Scientist: The target is a RES domain-containing protein from Gammaproteobacteria. Its site is a mostly helical surface with neighboring strands and loops, and the binder is a 64-residue minibinder.

The target sequence is: MILYRLTKTKYLSTAWTGYGAKEAGGRWNSVGTSMVYVSETASLAMLETLVHLHAAQILDYYTLMRIDVPEDQIQSADMDELPDNWAAEEAPPDLAVYGDAWIFTKGSIALRVPSALSPVEYNYLLNPEHPDFYGIIQMAEIIPFQFDSRLKPDRK

The starting binder is: MSEKSIYYVVKWLQVSSPGASYEELRKKVERYKYFVQTPEDAERIVDLAYNYTPEEVEEALERQ

In silico complex, binder last:
């Protein structure tokens, strides 16, 4: 399955380590848990980036990456286990507890989760501590990318 | 399974199923087979989730 990640170019050397999520926490991980967030489509990866940007950050350089994860290494989150408010702007802490358990049990390279931004689409969590993870990321590809000039504050 | 992974699954059970009976926890672990490696691990996870407080689980995780 082809999945997409957008990152600031200055962080490219750590793009697959899960360091950013480990330091800041995320919707599906606690502070201290390494996790890599990827999206079903390049457009969803862009949307996930845009909603978290501060005003000047759109002017930074970004790198789009794509990775191929074996289908048999993709588990799916059970939608019936998510709290009713799973899509809230501020995530309920239950999501991070679930993601942490998945990381440390190492049952798969990827976990499919619903997108809070696009509820008919999916994001995928990647486990950088999974023993087969390194073999996946060494095949990652960089795709030429720029944000469209119409997204930038000084452009029409 | 490692001790760390066992206690993370225990924490998940306690947070996602507060006040659950022993049988409810057992059924949940059976439903989430990808969190466990052996039936012995599943039984231990259910026992810990039922008998330990959330505070005791956090203390166990800190020792890992």
């Amino acid at each position: 399955m082809i999945l997409y990640r957008l990152t600031k170019t200055k962080y490219l050397s750590t793009a697959w380590t899960g360091y950013g999520a480990k330091e800041a926490g995320g919707r599906w991980n606690s502070v201290g848990t390494s996790m890599v967030y990827v999206s079903e489509t390049a457009s969803l990866a862009m949307l996930e980036t845009l909603v978290h940007l501060h005003a000047a950050q759109i002017l930074d350089y970004y790198t789009l990456m794509r990775i191929d994860v074996p289908e048999d290494q993709i588990q799916s989150a059970d939608m019936d286990e998510l709290p009713d408010n799973w899509a809230a702007e501020e995530a309920p802490p239950d999501l991070a507890v679930y993601g942490d358990a998945w990381i440390f049990t190492k049952g798969s390279i990827a976990l499919r989760v619903p997108s809070a931004l696009s509820p008919v689409e999916y994001n995928y969590l990647l486990n950088p501590e999974h023993p087969d993870f390194y073999g996946i990321i060494q095949m990652a590809e960089i795709i030429p990318f720029q944000f469209d000039s119409r997204l930038k504050p000084d452009r029409k | 399974m490692s001790e760390k992974s066992i206690y993370y699954v225990v924490k998940w059970l306690q947070v996602s199923s507060p006040g659950a009976s022993y049988e409810e926890l057992r059924k949940k672990v059976e439903r989430y087979k990808y969190f466990v490696q052996t039936p012995e691990d599943a039984e231990r996870i259910v026992d810990l989730a039922y008998n330990y407080t959330p505070e005791e689980v956090e203390e166990a995780l800190e020792r890992q």

How do they meet?

Colleague: The binder's first helix lies along target D94, V97, Y98, D100, F104 and T105. From its second helix, K28 and R31 form salt bridges with target E81 and D78, and the following loop sets F35 among target Y98, A101, W102 and T105. All the structures and binding changes here come from computation, not measurement. Each step mutates the working design, the best binder so far.

Scientist: Does V9D with F35I hurt binding?

Colleague: Yes, the predicted loss is large, and the variant has no reliable placement on the target. Binder V9 only grazes target A101 and T105, while F35 fills the patch beside them. A charge near that largely nonpolar surface could be costly, as could losing the ring; the pair doesn't separate them.

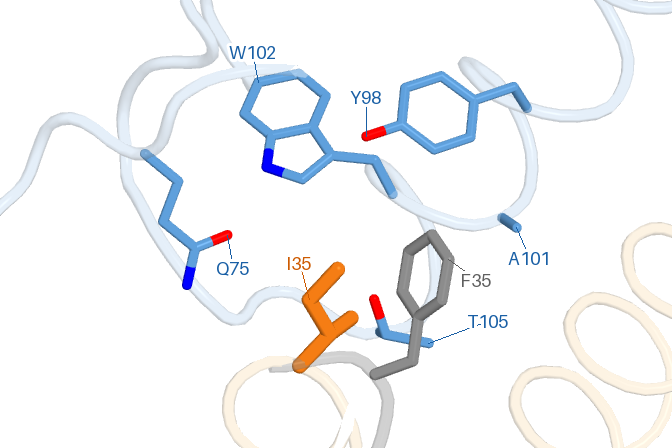
F35I is laid onto the earlier pose near target Y98, A101, W102 and T105, with the old side chain gray, the new one orange and target residues blue. Each close-up shows one of several predicted models, with close polar atoms joined by dashes; the description keeps to bonds found in a majority of the models.

Scientist: Is R31I likely to make the binder stickier?

Colleague: No, likely far less sticky, with no convincing bound arrangement. Isoleucine cannot make the salt bridge from binder R31 to target D78, which suggests that this acidic edge favors a long, positive side chain.

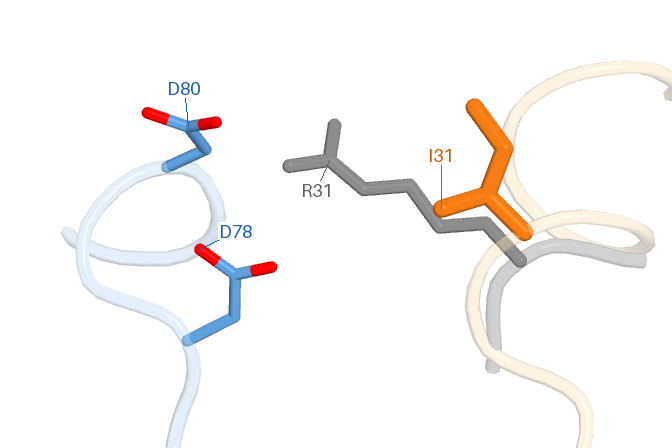
R31I is shown with target D78 and D80.

Scientist: Suppose Y7W and Y34I were introduced. What would happen?

Colleague: Binding would likely improve, and both enter the working design. Binder position 7 has no consistent target contact with either ring. At 34, isoleucine still touches target Q75 but gives up tyrosine's hydrogen bond to target Y98. These contacts don't explain the gain, and neither mutation can take sole credit.

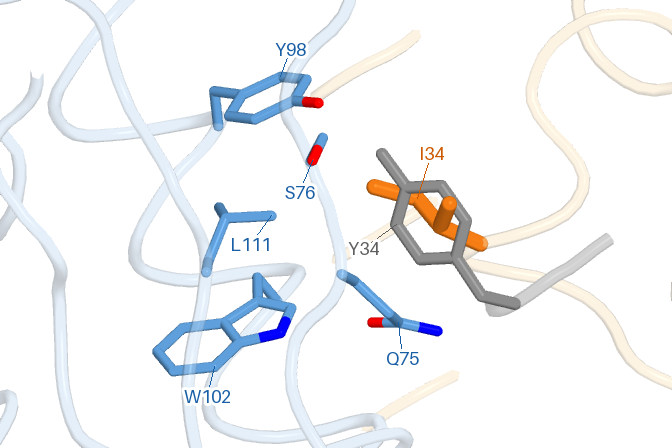
Y34I is shown with target Q75, Y98 and W102.

Scientist: How would you classify K11Y with V15P: enhancing, neutral or detrimental?

Colleague: Strongly detrimental in the prediction, which can't settle on a complex. Binder K11 and V15 both rest against target V97, and V15 also meets target D94. Proline lacks the backbone hydrogen a helix needs, so it may distort this stretch, while tyrosine removes a positive charge.

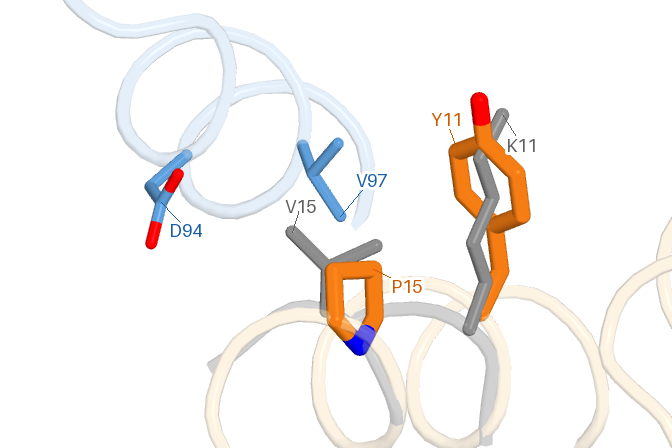
V15P and K11Y are laid onto the earlier pose near target D94 and V97.

Scientist: Should I prioritize S5A?

Colleague: Yes, predicted binding rises, and we keep it. Alanine touches target F104 and T105, just as serine does. It favors helices and has no hydroxyl to bury, so it plausibly suits this close approach to an aromatic ring.

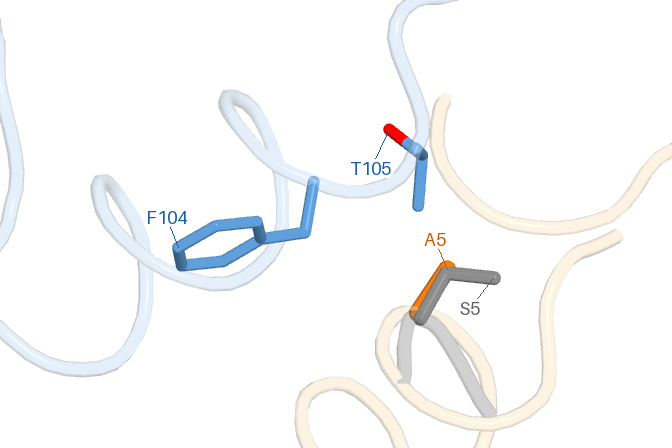
S5A is shown with target F104 and T105.

Scientist: With Y8D and I34D, would the binder lose grip?

Colleague: Yes, its modelled grip loosens sharply, leaving no trustworthy pose. In the working design, Y8 covers target D100, A101 and F104, and I34 meets target Q75 and Y98. Both mutations trade packing surface for negative charge against an already acidic site, so either could be responsible.

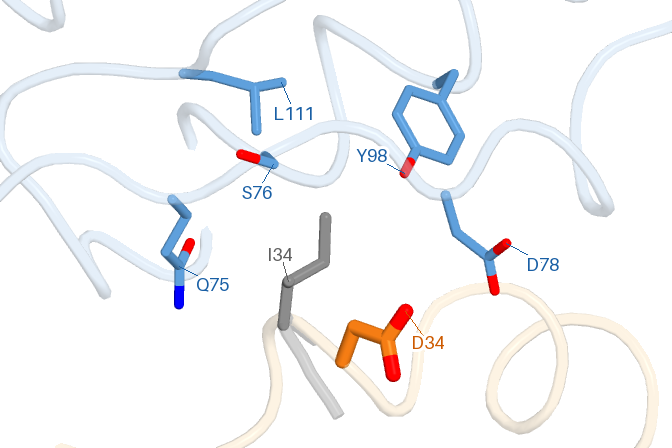
I34D is shown with target Q75, D78 and Y98.

Scientist: Does Y32H hurt binding?

Colleague: No, it is predicted to help, and it joins the working design. Histidine leans against target E81, as tyrosine does by this stage, while a salt bridge from binder R31 to target D80 disappears. A smaller side chain may fit the loop better, but the contacts offer no clear reason.

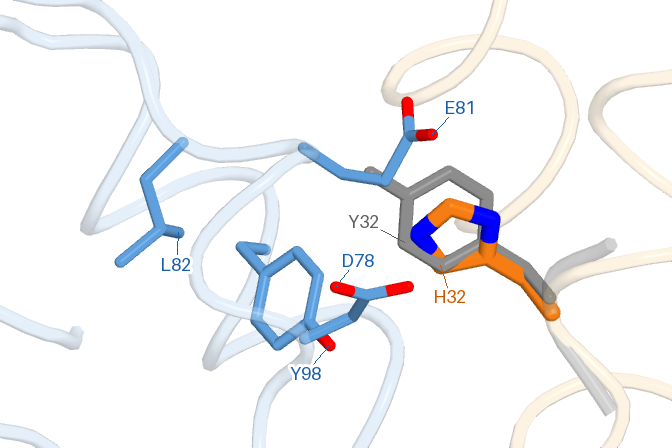
Y32H is shown with target D78, E81 and Y98.

Scientist: Are V9L and F35M likely to make it stickier?

Colleague: No, likely much less sticky. Leucine presses more fully against target A101, and methionine retains phenylalanine's partners. Binder H32 gains contact with target Y98, but I34 loses it, and the bridge from binder K28 to target E81 breaks. Extra bulk at 9 or a flexible chain at 35 may unsettle the fit.

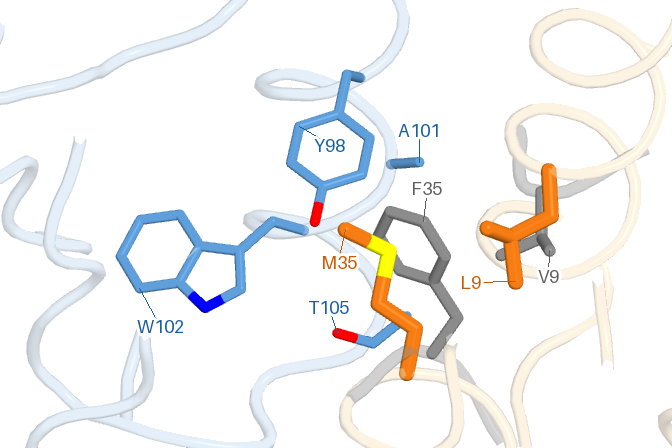
F35M and V9L are shown with target Y98, A101, W102 and T105.

Scientist: What if K11R and V46A were introduced?

Colleague: Binding would likely improve, and both are carried forward. Arginine keeps lysine's contact with target V97 and adds a salt bridge to target D100. Binder W12 gains packing against target E81 and V97, and H32 hydrogen-bonds to target Y98, though R31 loses a bridge to target E81. Binder position 46 makes no steady contact either way. The new bridge is an appealing explanation, but an indirect effect of V46A remains possible.

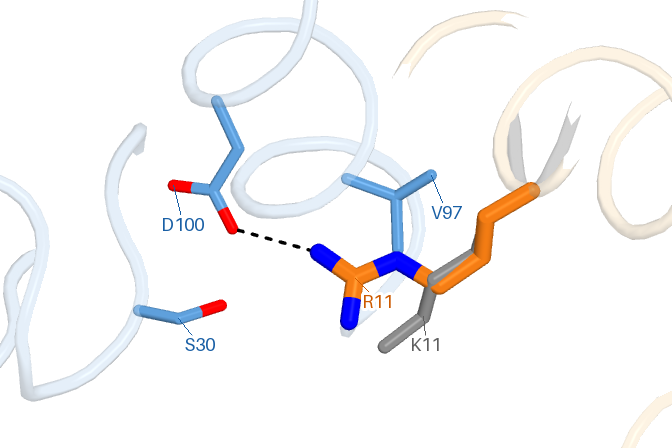
K11R is shown with target S30, V97 and D100.

Scientist: Is V15P with I34S enhancing, neutral or detrimental?

Colleague: Detrimental, by a wide predicted margin. Proline loses valine's contacts with target D94 and V97. Serine still reaches target Q75, and binder R31 regains its bridge to target E81. Both variants carrying V15P fare poorly, consistent with a disturbed helix, though neither isolates it.

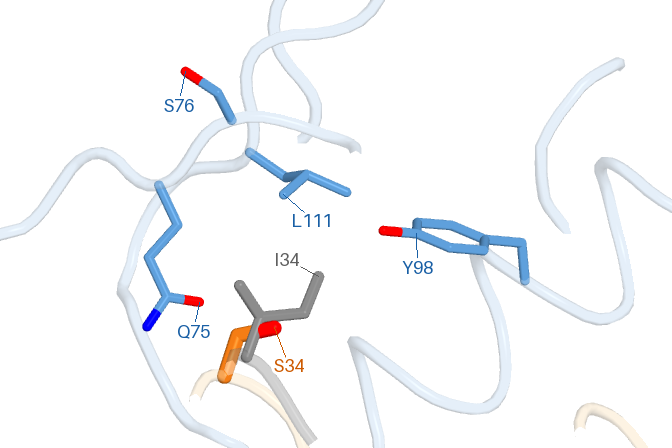
I34S is shown with target Q75, S76 and Y98.

Scientist: Should F35Y be a priority?

Colleague: No particular reason; computed binding is about the same, so F35 stays. Tyrosine keeps the ring's contacts and adds a hydrogen bond to the backbone of target Y98. Binder I34 picks up target W102, while H32 slips off target E81. The new bond may merely repay the cost of taking a hydroxyl out of water.

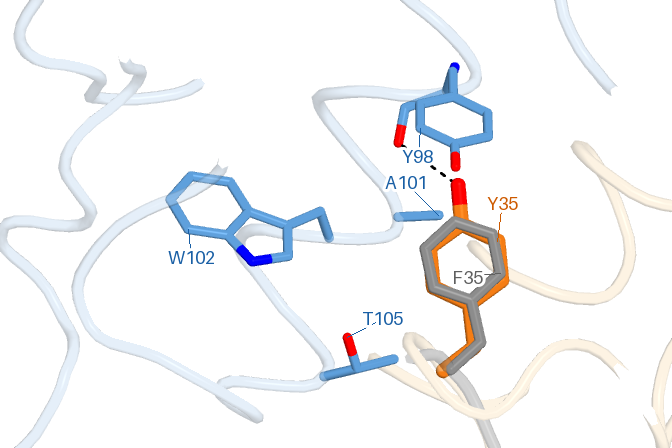
F35Y is shown with target Y98, A101, W102 and T105.

Scientist: Would a variant with A5N and Y8F lose grip?

Colleague: Yes, a great deal in the prediction. At binder position 5, alanine's contact with target T105 gives way to asparagine's with target F104. Phenylalanine keeps tyrosine's partners. Binder W12 leaves target E81 as R31 bridges to it. Asparagine may be too large and polar here, but the missing hydroxyl at 8 could also matter.

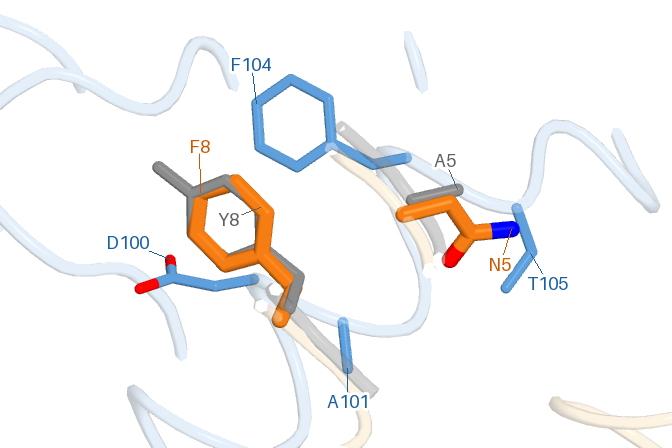
Y8F and A5N are shown with target D100, A101, F104 and T105.

Scientist: Do R11E and K28L hurt binding?

Colleague: Yes, the computed drop is steep. Glutamate still touches target V97 but replaces the bridge to target D100 with a like charge. Leucine abandons the bridge to target E81, and binder W12 loses that residue too. Together they probably spoil the charge match with this acidic surface.

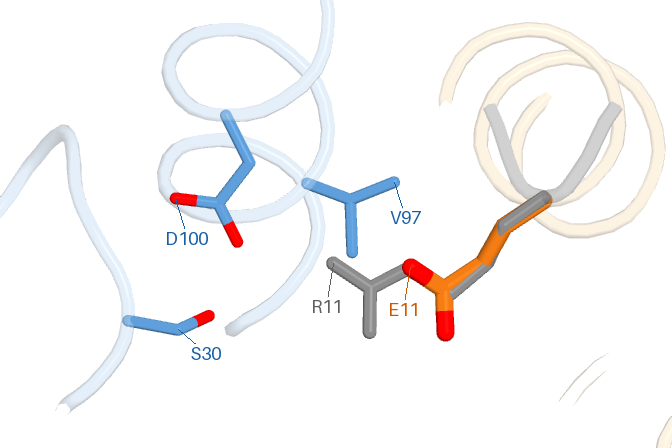
R11E is shown with target S30, V97 and D100.

Scientist: Is R11I alone likely to make it stickier?

Colleague: No, likely far less sticky, and no dependable complex emerges. Isoleucine might seem a good neighbor for target V97, but it can't pair with target D100. Lysine and arginine both offer a nonpolar stem with a positive tip, which appears to be what binder position 11 needs.

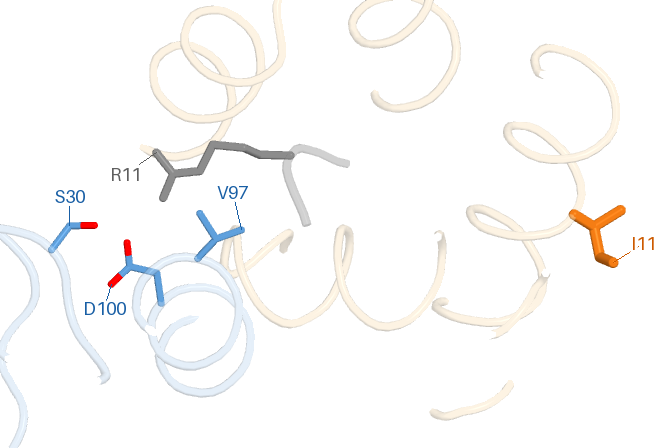
R11I is laid onto the earlier pose near target S30, V97 and D100.

Scientist: Suppose I34N were introduced. What then?

Colleague: Probably little change in binding, so I34 remains. Asparagine keeps the contact with target Q75 and hydrogen-bonds to target Y98 and the backbone of target S76, while binder H32 loses touch with target E81. These bonds may simply replace ones otherwise made with water.

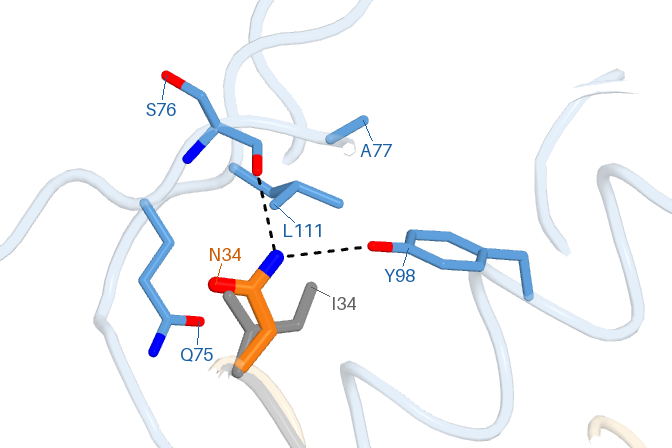
I34N is shown with target Q75, S76 and Y98.

Scientist: How would you classify H32A with V36D?

Colleague: Neutral as predicted, and neither is adopted. Alanine loses histidine's packing and hydrogen bond with target Y98 and only brushes target E81. Aspartate skims target G107, where valine has no regular partner. Binder K28 loses its bridge, but M1 reaches target T105 and I34 reaches target W102 and L111, perhaps compensating.

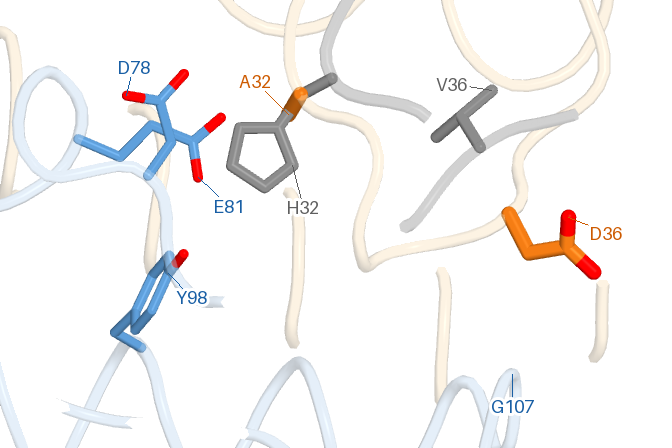
H32A and V36D are shown with target E81, Y98 and G107.

Scientist: Should I prioritize V15I with I34W?

Colleague: No, predicted binding falls a long way. Both new side chains keep their predecessors' partners, yet binder H32 separates from target Y98 and W12 from target E81, despite a restored R31 bridge to E81. Added bulk at either position may push neighbors out of place.

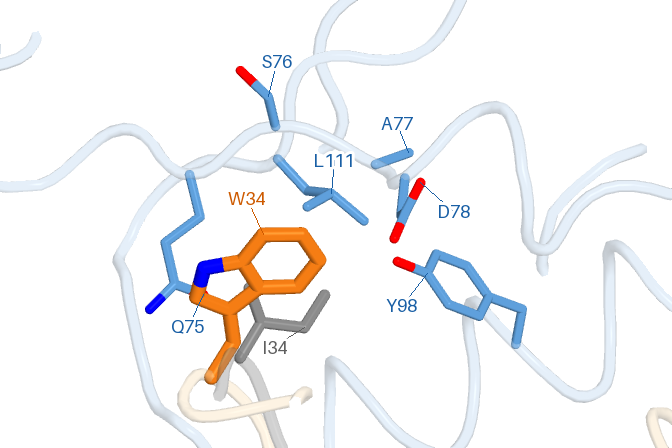
I34W is shown with target Q75, S76 and Y98.

Scientist: Would an I34L variant lose grip?

Colleague: No, its expected grip stays about the same, and we retain isoleucine. Leucine extends beyond target Q75 to Y98, W102 and L111. Like asparagine, it adds contacts without a computed benefit, suggesting that this position has some latitude.

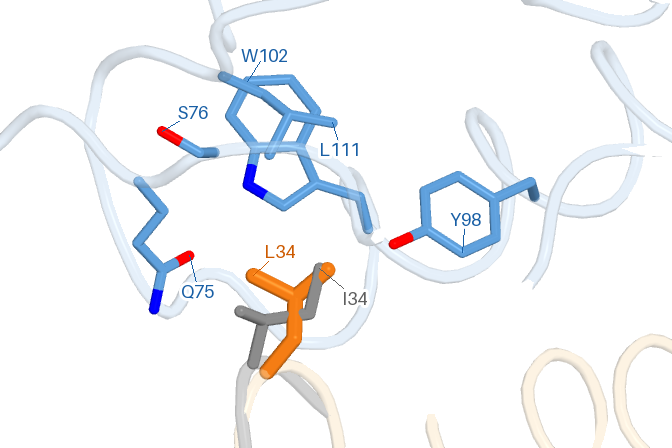
I34L is shown with target Q75, Y98, W102 and L111.

Scientist: Does H32A by itself hurt binding?

Colleague: No, predicted binding is essentially unchanged, and H32 stays. Alanine again loses target Y98 and scarcely reaches target E81, and binder K28's bridge goes. Binder W12 trades its contact with target V97 for a hydrogen bond to the backbone of target E81. Histidine's own contacts therefore seem dispensable; its earlier gain may have come from removing tyrosine's bulk.

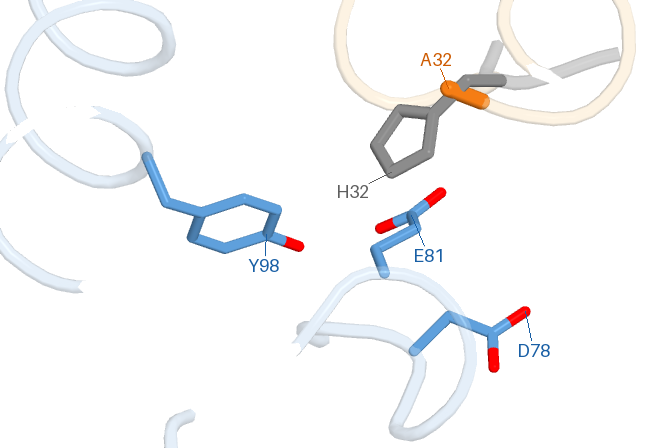
H32A is shown with target D78, E81 and Y98.

Scientist: Which design comes out best overall?

Colleague: The one carrying S5A, Y7W, K11R, Y32H, Y34I and V46A. It is predicted to bind far better than the start, with a confidently modelled interface.

Its sequence is: MSEKAIWYVVRWLQVSSPGASYEELRKKVERHKIFVQTPEDAERIADLAYNYTPEEVEEALERQ

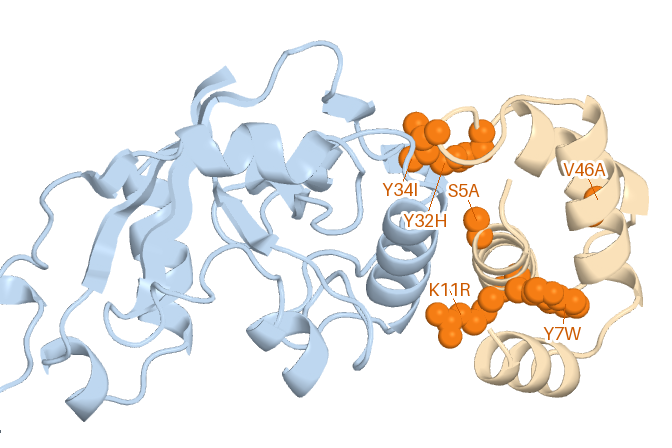
The final complex shows the target in pale blue and the binder in pale orange, with side chains that differ from the start as orange spheres.

Scientist: So what does this target want from a binder?

Colleague: The predictions favor a continuous first helix along target D94 to T105. Binder K4 and a small A5 meet target F104 and T105, Y8 covers target D100, A101 and F104, and W12 and V15 lie against target V97, with W12 also reaching Y98. In the loop, phenylalanine or tyrosine at binder position 35 suits the patch around target W102.

They also favor positive charge facing the target's acids, especially binder R11 beside D100. Binder K28 pairs with target E81, although some variants lose that bridge without predicted cost. R31 is worth retaining, since its replacement fares badly early on, even though it has no steady final contact. Binder position 32 accepts histidine or alanine, and 34 accepts isoleucine, leucine or asparagine.

The clearest thing to avoid is isoleucine at binder position 11 or 31. Paired mutations also warn, less specifically, against proline at 15, acids at 8, 9, 11 or 34, larger side chains at 5, 9 or 15, tryptophan at 34, and losing the ring at 35. Extra contacts alone do not ensure better predicted binding.